Q: How can a small helical binder cover exposed hydrophobic side chains while also accommodating the charged ones beside them? That is the problem posed by this site on an M15 family peptidase from Sphingomonas.
The target sequence is: MMALLGDPNSQRMKGLTATESVGPFRATGLKPALASLRSVLATVLRKYPTLNGILGYNGMHLIRKTRNGASYSNHSWGIAIDFVIGVDAPPYGAGYSMRGLDVMVPHFHRAGWYWGGGYRSIGRKDAMHFECGLALVRSFQL
The starting minibinder, 63 residues long, is: MSAEDKVFEEFLRKSEKLLEKFLKKAEKAKKKSKKAARKIIEEFLREFLKLFKEYLKKMKKAQ

Predicted structure:
């Protein structure tokens, strides 16, 4: 992501970052990522309307490095989002549930987002984590 | 219907079926304890991950 987007602290990245509604809530993120997110959430909420009112926001834009300090998290560019699902609190960590994954995962993937539950760390808050894939970020033509 | 669309729709069908099964199991377990219900949710995620990996494999072949 550094090669495509540059320094997440740059004035250019700050200018491309916004706080906008994505449907169920407002999020702060990279403008074209917010547009993609809004489109996917519109599809998901039409398909599974019981998520309305319980699908919550657990962060999108947060500048931070990985644990070893060698690279920035994708949250640093506002291209990754963590969800929380209402009263279906997870057994470990906040923000994970069964509800809606059957609809969210395939529609996000079709739109060029990667599902965090597909990583080796299963059953943690990663199950509610989604991030823009490389091809999707390239399509933003920034 | 494209090959990619067929793979996508198959995954939707299988994941919906898996979710329905595990929601029933979770509701029964919830009557016993929150811990039992959370264990069922973890089992769902493991099975769902298997379906998702299968979907990724088939999608690569369809492209």
């Amino acid at each position: 992501m550094m090669a495509l987007l540059g320094d997440p602290n740059s004035q250019r990245m700050k200018g491309l970052t916004a706080t906008e509604s994505v449907g169920p809530f407002r999020a702060t993120g990279l403008k074209p990522a917010l547009a993609s997110l809004r489109s996917v959430l519109a599809t998901v909420l039409r398909k599974y309307p019981t998520l309305n009112g319980i699908l919550g926001y657990n962060g999108m834009h947060l500048i931070r490095k990985t644990r070893n300090g060698a690279s920035y998290s994708n949250h640093s560019w506002g291209i990754a989002i963590d969800f929380v699902i209402g009263v279906d609190a997870p057994p470990y960590g906040a923000g994970y549930s069964m509800r809606g994954l059957d609809v969210m995962v395939p529609h996000f993937h079709r739109a060029g987002w990667y599902w965090g539950g597909g990583y080796r760390s299963i059953g943690r808050k990663d199950a509610m984590h989604f991030e823009c894939g490389l091809a999707l970020v390239r399509s933003f033509q920034l | 219907m494209s090959a990619e669309d067929k793979v996508f729709e198959e995954f939707l069908r299988k994941s919906e079926k898996l979710l329905e099964k595990f929601l029933k199991k979770a509701e029964k377990a919830k009557k016993k304890s929150k811990k039992a219900a959370r264990k069922i949710i973890e089992e769902f995620l493991r099975e769902f991950l298997k379906l998702f990996k299968e979907y990724l494999k088939k999608m690569k072949k369809a492209q």

A: It offers the site two helices joined by a loop. The first lies along the target's M98, D102, P106 and R110, while the second reaches the target's V105, H109 and W115. Every structure and binding effect here, however plausible, is computed rather than measured.

Q: Is the binder swap A26->V predicted to strengthen or weaken binding?

A: Neither; predicted binding stays about the same, so A26 stays. Alanine only grazes the target's M98 from the first helix. Valine rests against it, but the extra contact seems to add little.

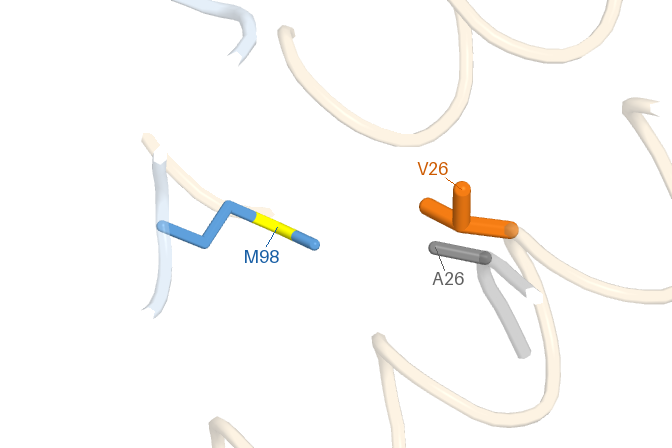
A26->V is shown beside the target's M98, with the old side chain gray, the new one orange and target residues blue. Here and below, any dashes link polar atoms that lie close in one sampled model; the text counts only contacts that most of the models share.

Q: Should L19->N be considered a downgrade from the best design so far?

A: Yes, a predicted downgrade, and it is dropped. Both side chains lie against the target's M98 and D102 from the first helix. A polar amide is probably a poorer cover for methionine than leucine is, and asparagine also favors helices less.

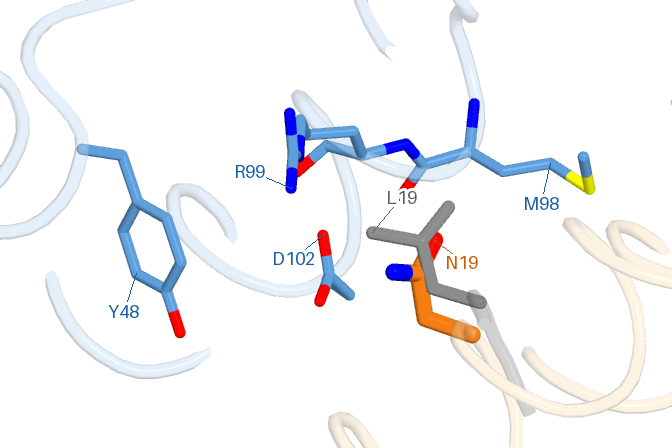
L19->N is shown with the target's Y48, M98, R99 and D102.

Q: Is binding lost with F52->Y?

A: No, it is predicted to improve, and this mutant becomes the best design so far. The ring, on the second helix, still covers the target's V105, W115 and G118, and the new hydroxyl hydrogen-bonds to the W115 backbone. The binder's L12, L45 and M59 also gain contacts, so the benefit may not come from that bond alone.

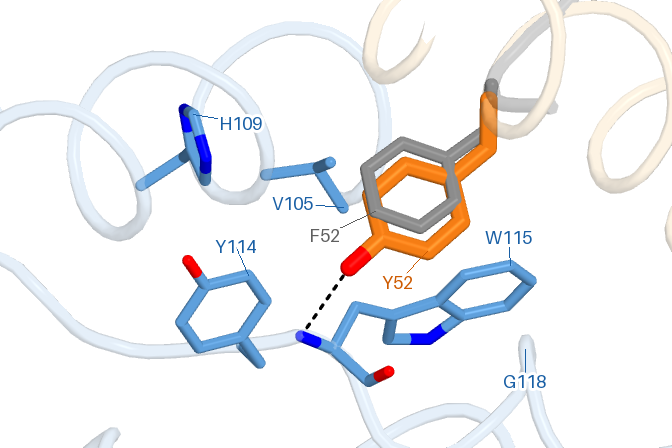
F52->Y is shown with the target's V105, H109, Y114, W115 and G118.

Q: Is L45->R with F48->A harmful or helpful to the complex?

A: Very harmful in the prediction, and both are dropped. No reliable bound arrangement emerges. Before the swaps, these second-helix residues cover hydrophobic surface: L45 meets the target's I122 and A127, and F48 its L101, V105 and W115, along with D102. Adding a charge while removing a ring plausibly undermines that patch, though the effects cannot be separated.

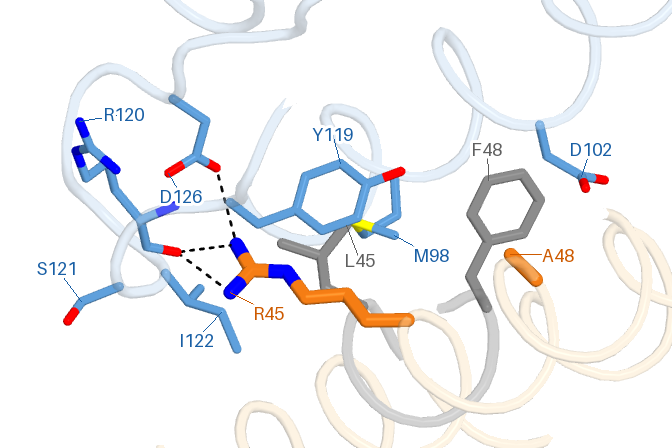
L45->R and F48->A are shown with the target's M98, D102, Y119, R120, S121, I122 and D126.

Q: Do S15->A, L23->K and L49->F together strengthen or weaken predicted binding?

A: They are predicted to weaken it, so none is kept. Alanine loses the serine's hydrogen bond to the backbone of the target's D102. Lysine gives up leucine's contact with the target's R99 and hardly reaches M98, perhaps because positive charges repel. On the second helix, phenylalanine keeps the target's W115 and G118 but trades I122 for G117. Any of these could contribute.

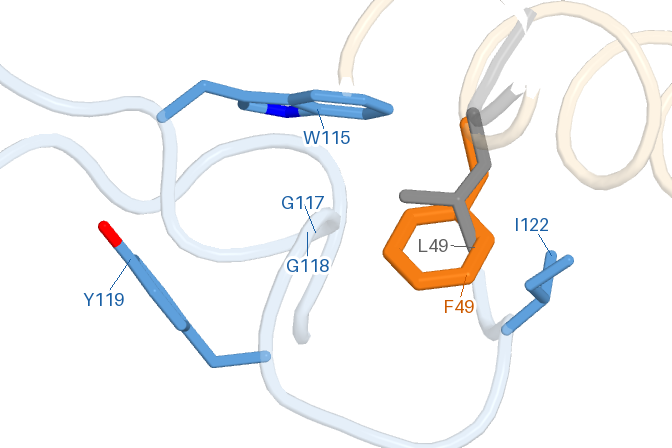
L49->F is shown with the target's W115, G117, G118, Y119 and I122.

Q: Is L12->H with Y52->H a downgrade?

A: Yes, a large predicted downgrade, and both are discarded. The mutant has no dependable placement on the target. L12 normally touches the target's V103 and P106, while Y52 covers V105 and W115. Histidine is more polar than either and may suit these hydrophobic surfaces poorly, but neither swap is isolated.

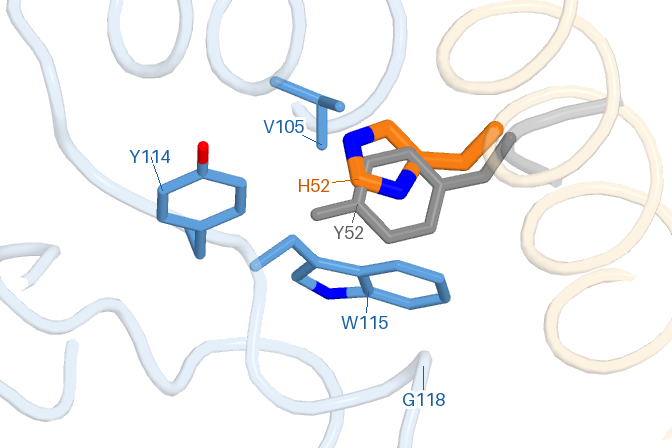
Y52->H is shown with the target's V105, Y114, W115 and G118, with the mutant laid onto the earlier design's pose.

Q: Is binding lost with A29->L, I41->F and K53->R?

A: No, a gain is predicted, and all three enter the best design so far. On the second helix, I41 touches only the target's M98, whereas phenylalanine also reaches S97, L101 and M128. R53 brushes the target's G118, Y119 and R120, where lysine has no lasting contact. Position 29, in the loop, has none before or after. The ring's wider coverage is a plausible explanation, though the credit belongs to the set.

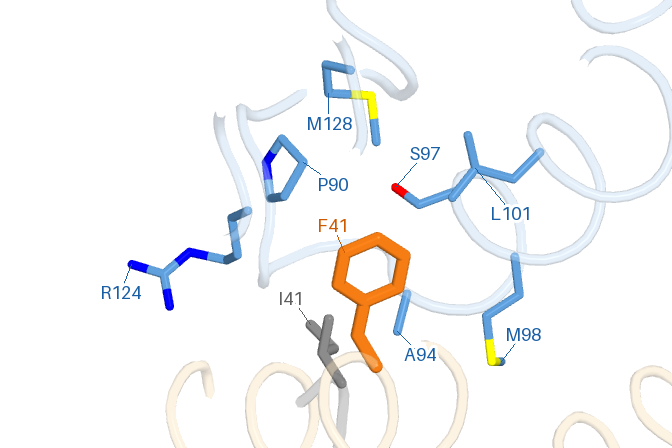
I41->F is shown with the target's P90, A94, S97, M98, L101, R124 and M128.

Q: Is F48->L harmful or helpful?

A: It is predicted to be harmful, so F48 stays. Phenylalanine spans the target's D102, V105 and W115. Leucine keeps W115 and picks up L101 but loses the others, and the binder's S15 loses its hydrogen bond to D102. Hydrophobicity alone seems insufficient here; the ring's size and shape probably matter.

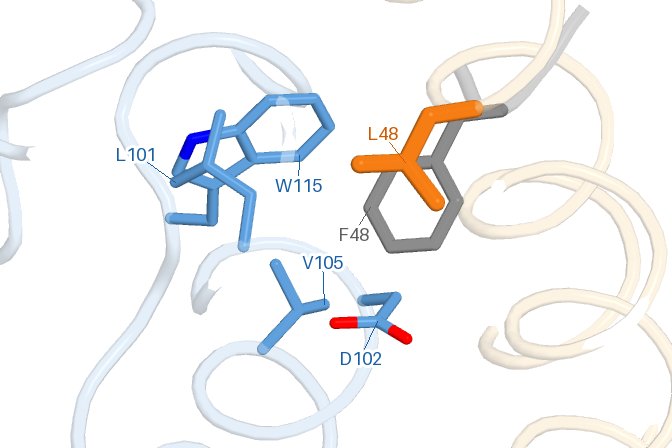
F48->L is shown with the target's L101, D102, V105 and W115.

Q: Does L12->I with F48->A strengthen or weaken predicted binding?

A: It is predicted to weaken it greatly, and neither is kept. Isoleucine preserves the contact with the target's P106, but alanine retains only W115, letting go of D102 and V105. The missing ring is the likelier cause, since every mutant without F48 fares worse, although isoleucine may contribute.

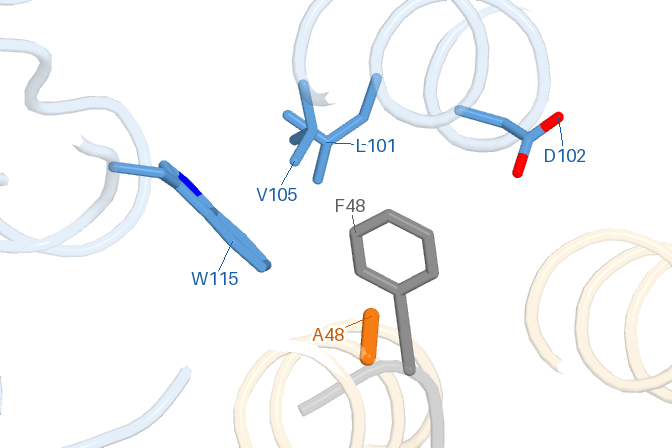
F48->A is shown with the target's L101, D102, V105 and W115.

Q: Should Y52->V with L56->I count as a downgrade?

A: Yes, the prediction is a downgrade, and both are dropped. Valine still touches the target's V105 and W115 but loses G118 and the backbone hydrogen bond. One turn along, isoleucine only skims the target's H109 and Y114, where leucine sits snugly. Both newcomers branch close to the backbone, which may cost reach and helix stability.

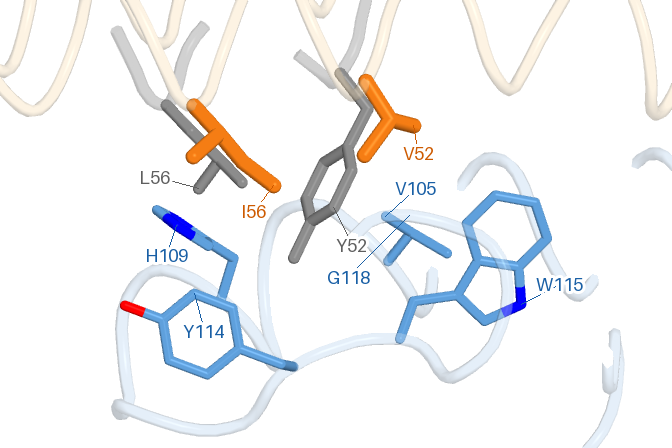
Y52->V and L56->I are shown with the target's V105, H109, Y114, W115 and G118.

Q: Is binding lost with F22->K?

A: No, predicted binding is preserved, though without a gain F22 stays. Both side chains lean on the target's M98 from the first helix. Lysine's carbon chain can presumably replace the ring while its charge stays in water.

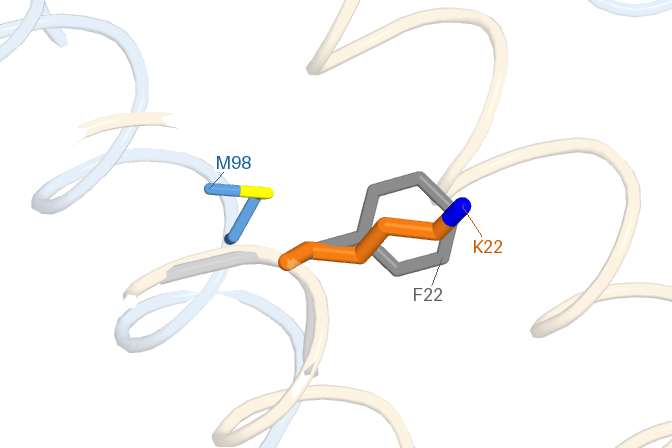
F22->K is shown with the target's M98.

Q: Is Y52->F harmful or helpful?

A: Neither; it is predicted to be roughly neutral, and Y52 stays. Phenylalanine loses the hydrogen bond to the target's W115 backbone but keeps V105, W115 and G118 and adds H109. Given the earlier gain from tyrosine, the hydroxyl's value seems to depend on the surrounding design, with the six-membered ring the steadier feature.

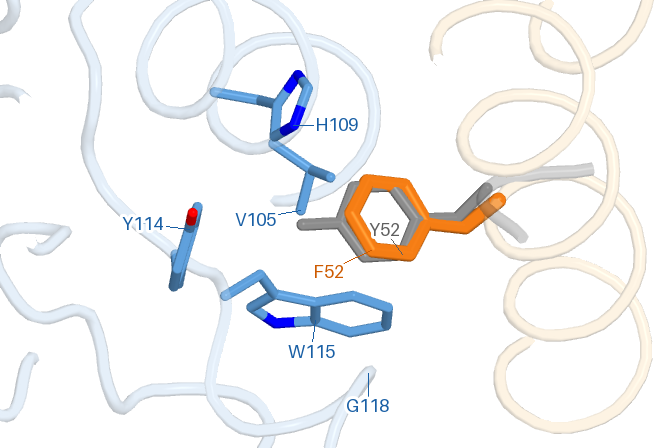
Y52->F is shown with the target's V105, H109, Y114, W115 and G118.

Q: Are A26->L and L49->I predicted to strengthen or weaken binding?

A: They are predicted to strengthen it, and both join the best design so far. A26 has no persistent contact at this stage, while leucine reaches the target's A94. Position 49 shifts from the target's G118 to W115, G117 and I122. Better hydrophobic fit at either place could explain the gain, though the earlier valine at 26 shows that bulk there does not always pay.

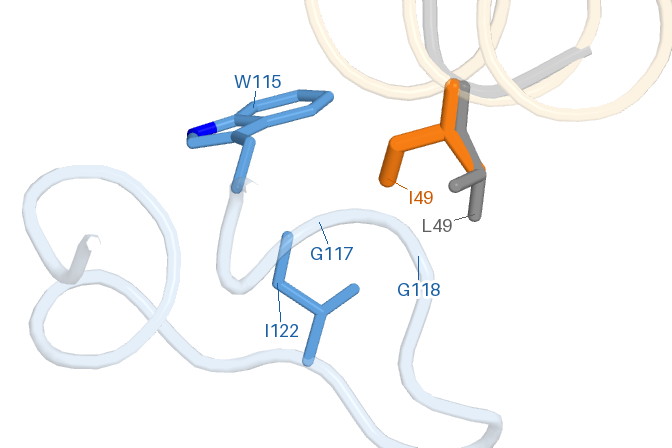
L49->I is shown with the target's W115, G117, G118 and I122.

Q: Is E16->R with L23->E a downgrade?

A: No, it is a predicted upgrade, and both are carried forward. On the first helix, E16 sits at the fringe of the target's equally negative D102. Arginine makes a salt bridge with D102, plus a hydrogen bond involving backbone. L23 makes only glancing contacts, whereas glutamate forms a salt bridge with the target's R99. R16 also lies near that positive R99, but the matched charges appear to outweigh the repulsion.

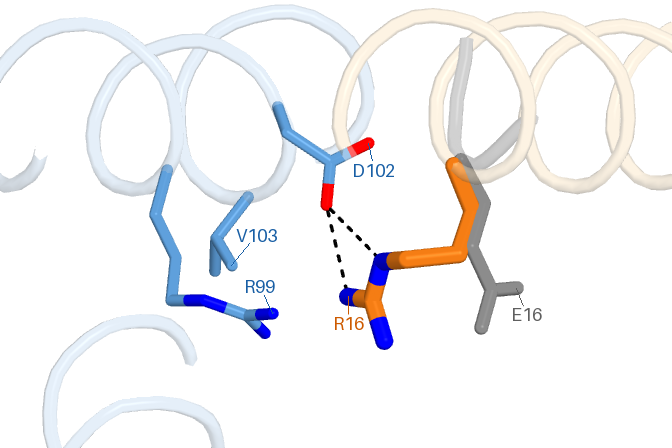
E16->R is shown with the target's R99, D102 and V103.

Q: Is binding lost with F8->K and R46->E?

A: Yes, predicted binding declines, so both are rejected. F8, early in the first helix, covers the target's P106, H107 and R110. Lysine abandons that packing and puts a positive charge near R110, whose salt bridge with the binder's D5 disappears. On the second helix, position 46 goes from no stable contact to a salt bridge with the target's R124, apparently too little to compensate.

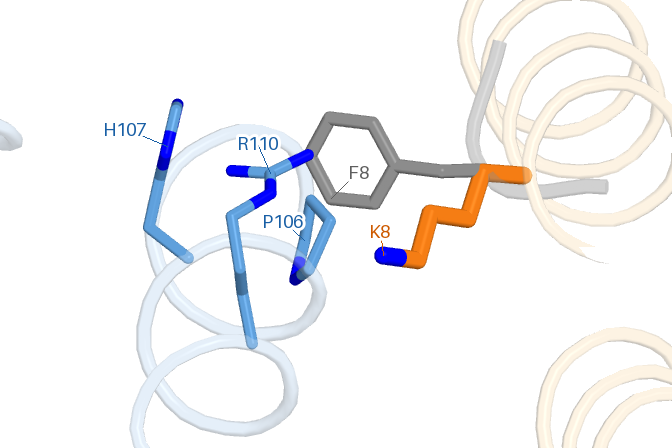
F8->K is shown with the target's P106, H107 and R110.

Q: Are F41->K, I49->A and R53->Q together harmful or helpful?

A: Harmful, by prediction, and none is kept. F41 contacts the target's V87, S97, M98, L101 and A127, while lysine meets just Y96 and M98. Alanine at 49 keeps the target's W115 but loses G117. Glutamine at 53 turns a light touch into a hydrogen bond to the target's G118 backbone. The lost hydrophobic coverage probably outweighs that bond.

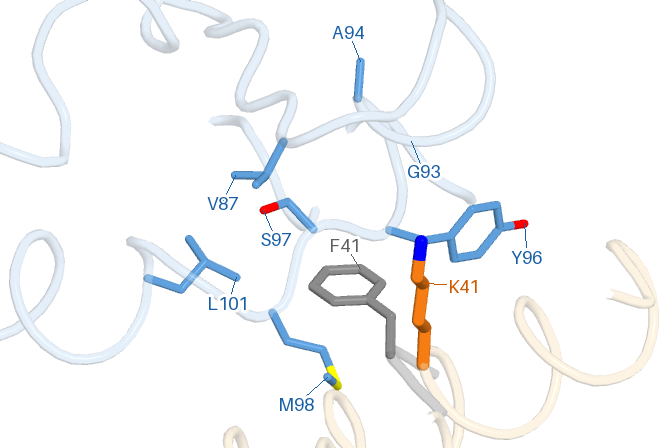
F41->K is shown with the target's V87, G93, A94, Y96, S97, M98 and L101.

Q: Which design comes out best overall?

A: The one carrying E16->R, L23->E, A26->L, A29->L, I41->F, L49->I, F52->Y and K53->R. It is predicted to bind far better than the start, with a confidently modelled interface.
Its sequence is: MSAEDKVFEEFLRKSRKLLEKFEKKLEKLKKKSKKAARKIFEEFLREFIKLYREYLKKMKKAQ

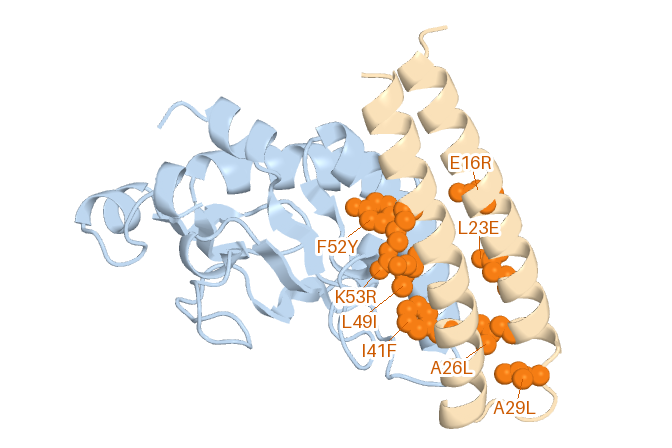
The final complex is shown with the target pale blue, the binder pale orange and side chains that differ from the start as orange spheres.

Q: What does this target want from a binder?

A: The predictions favor broad hydrophobic coverage of the target's M98, L101, V105, P106 and W115. The clearest single-swap evidence supports phenylalanine at binder position 48 and leucine at 19, with either tyrosine or phenylalanine serving at 52. Combined swaps also point to phenylalanine at 8 and 41, leucine at 12, 26, 45 and 56, and isoleucine at 49, with less certainty about each.

Around that core, they favor complementary charges: the binder's R16 against the target's D102, E23 against R99 and D5 against R110. Position 22 tolerates lysine. The things to avoid are shrinking the central rings, putting polar side chains into the hydrophobic core, and giving up packing for a lone salt bridge or hydrogen bond.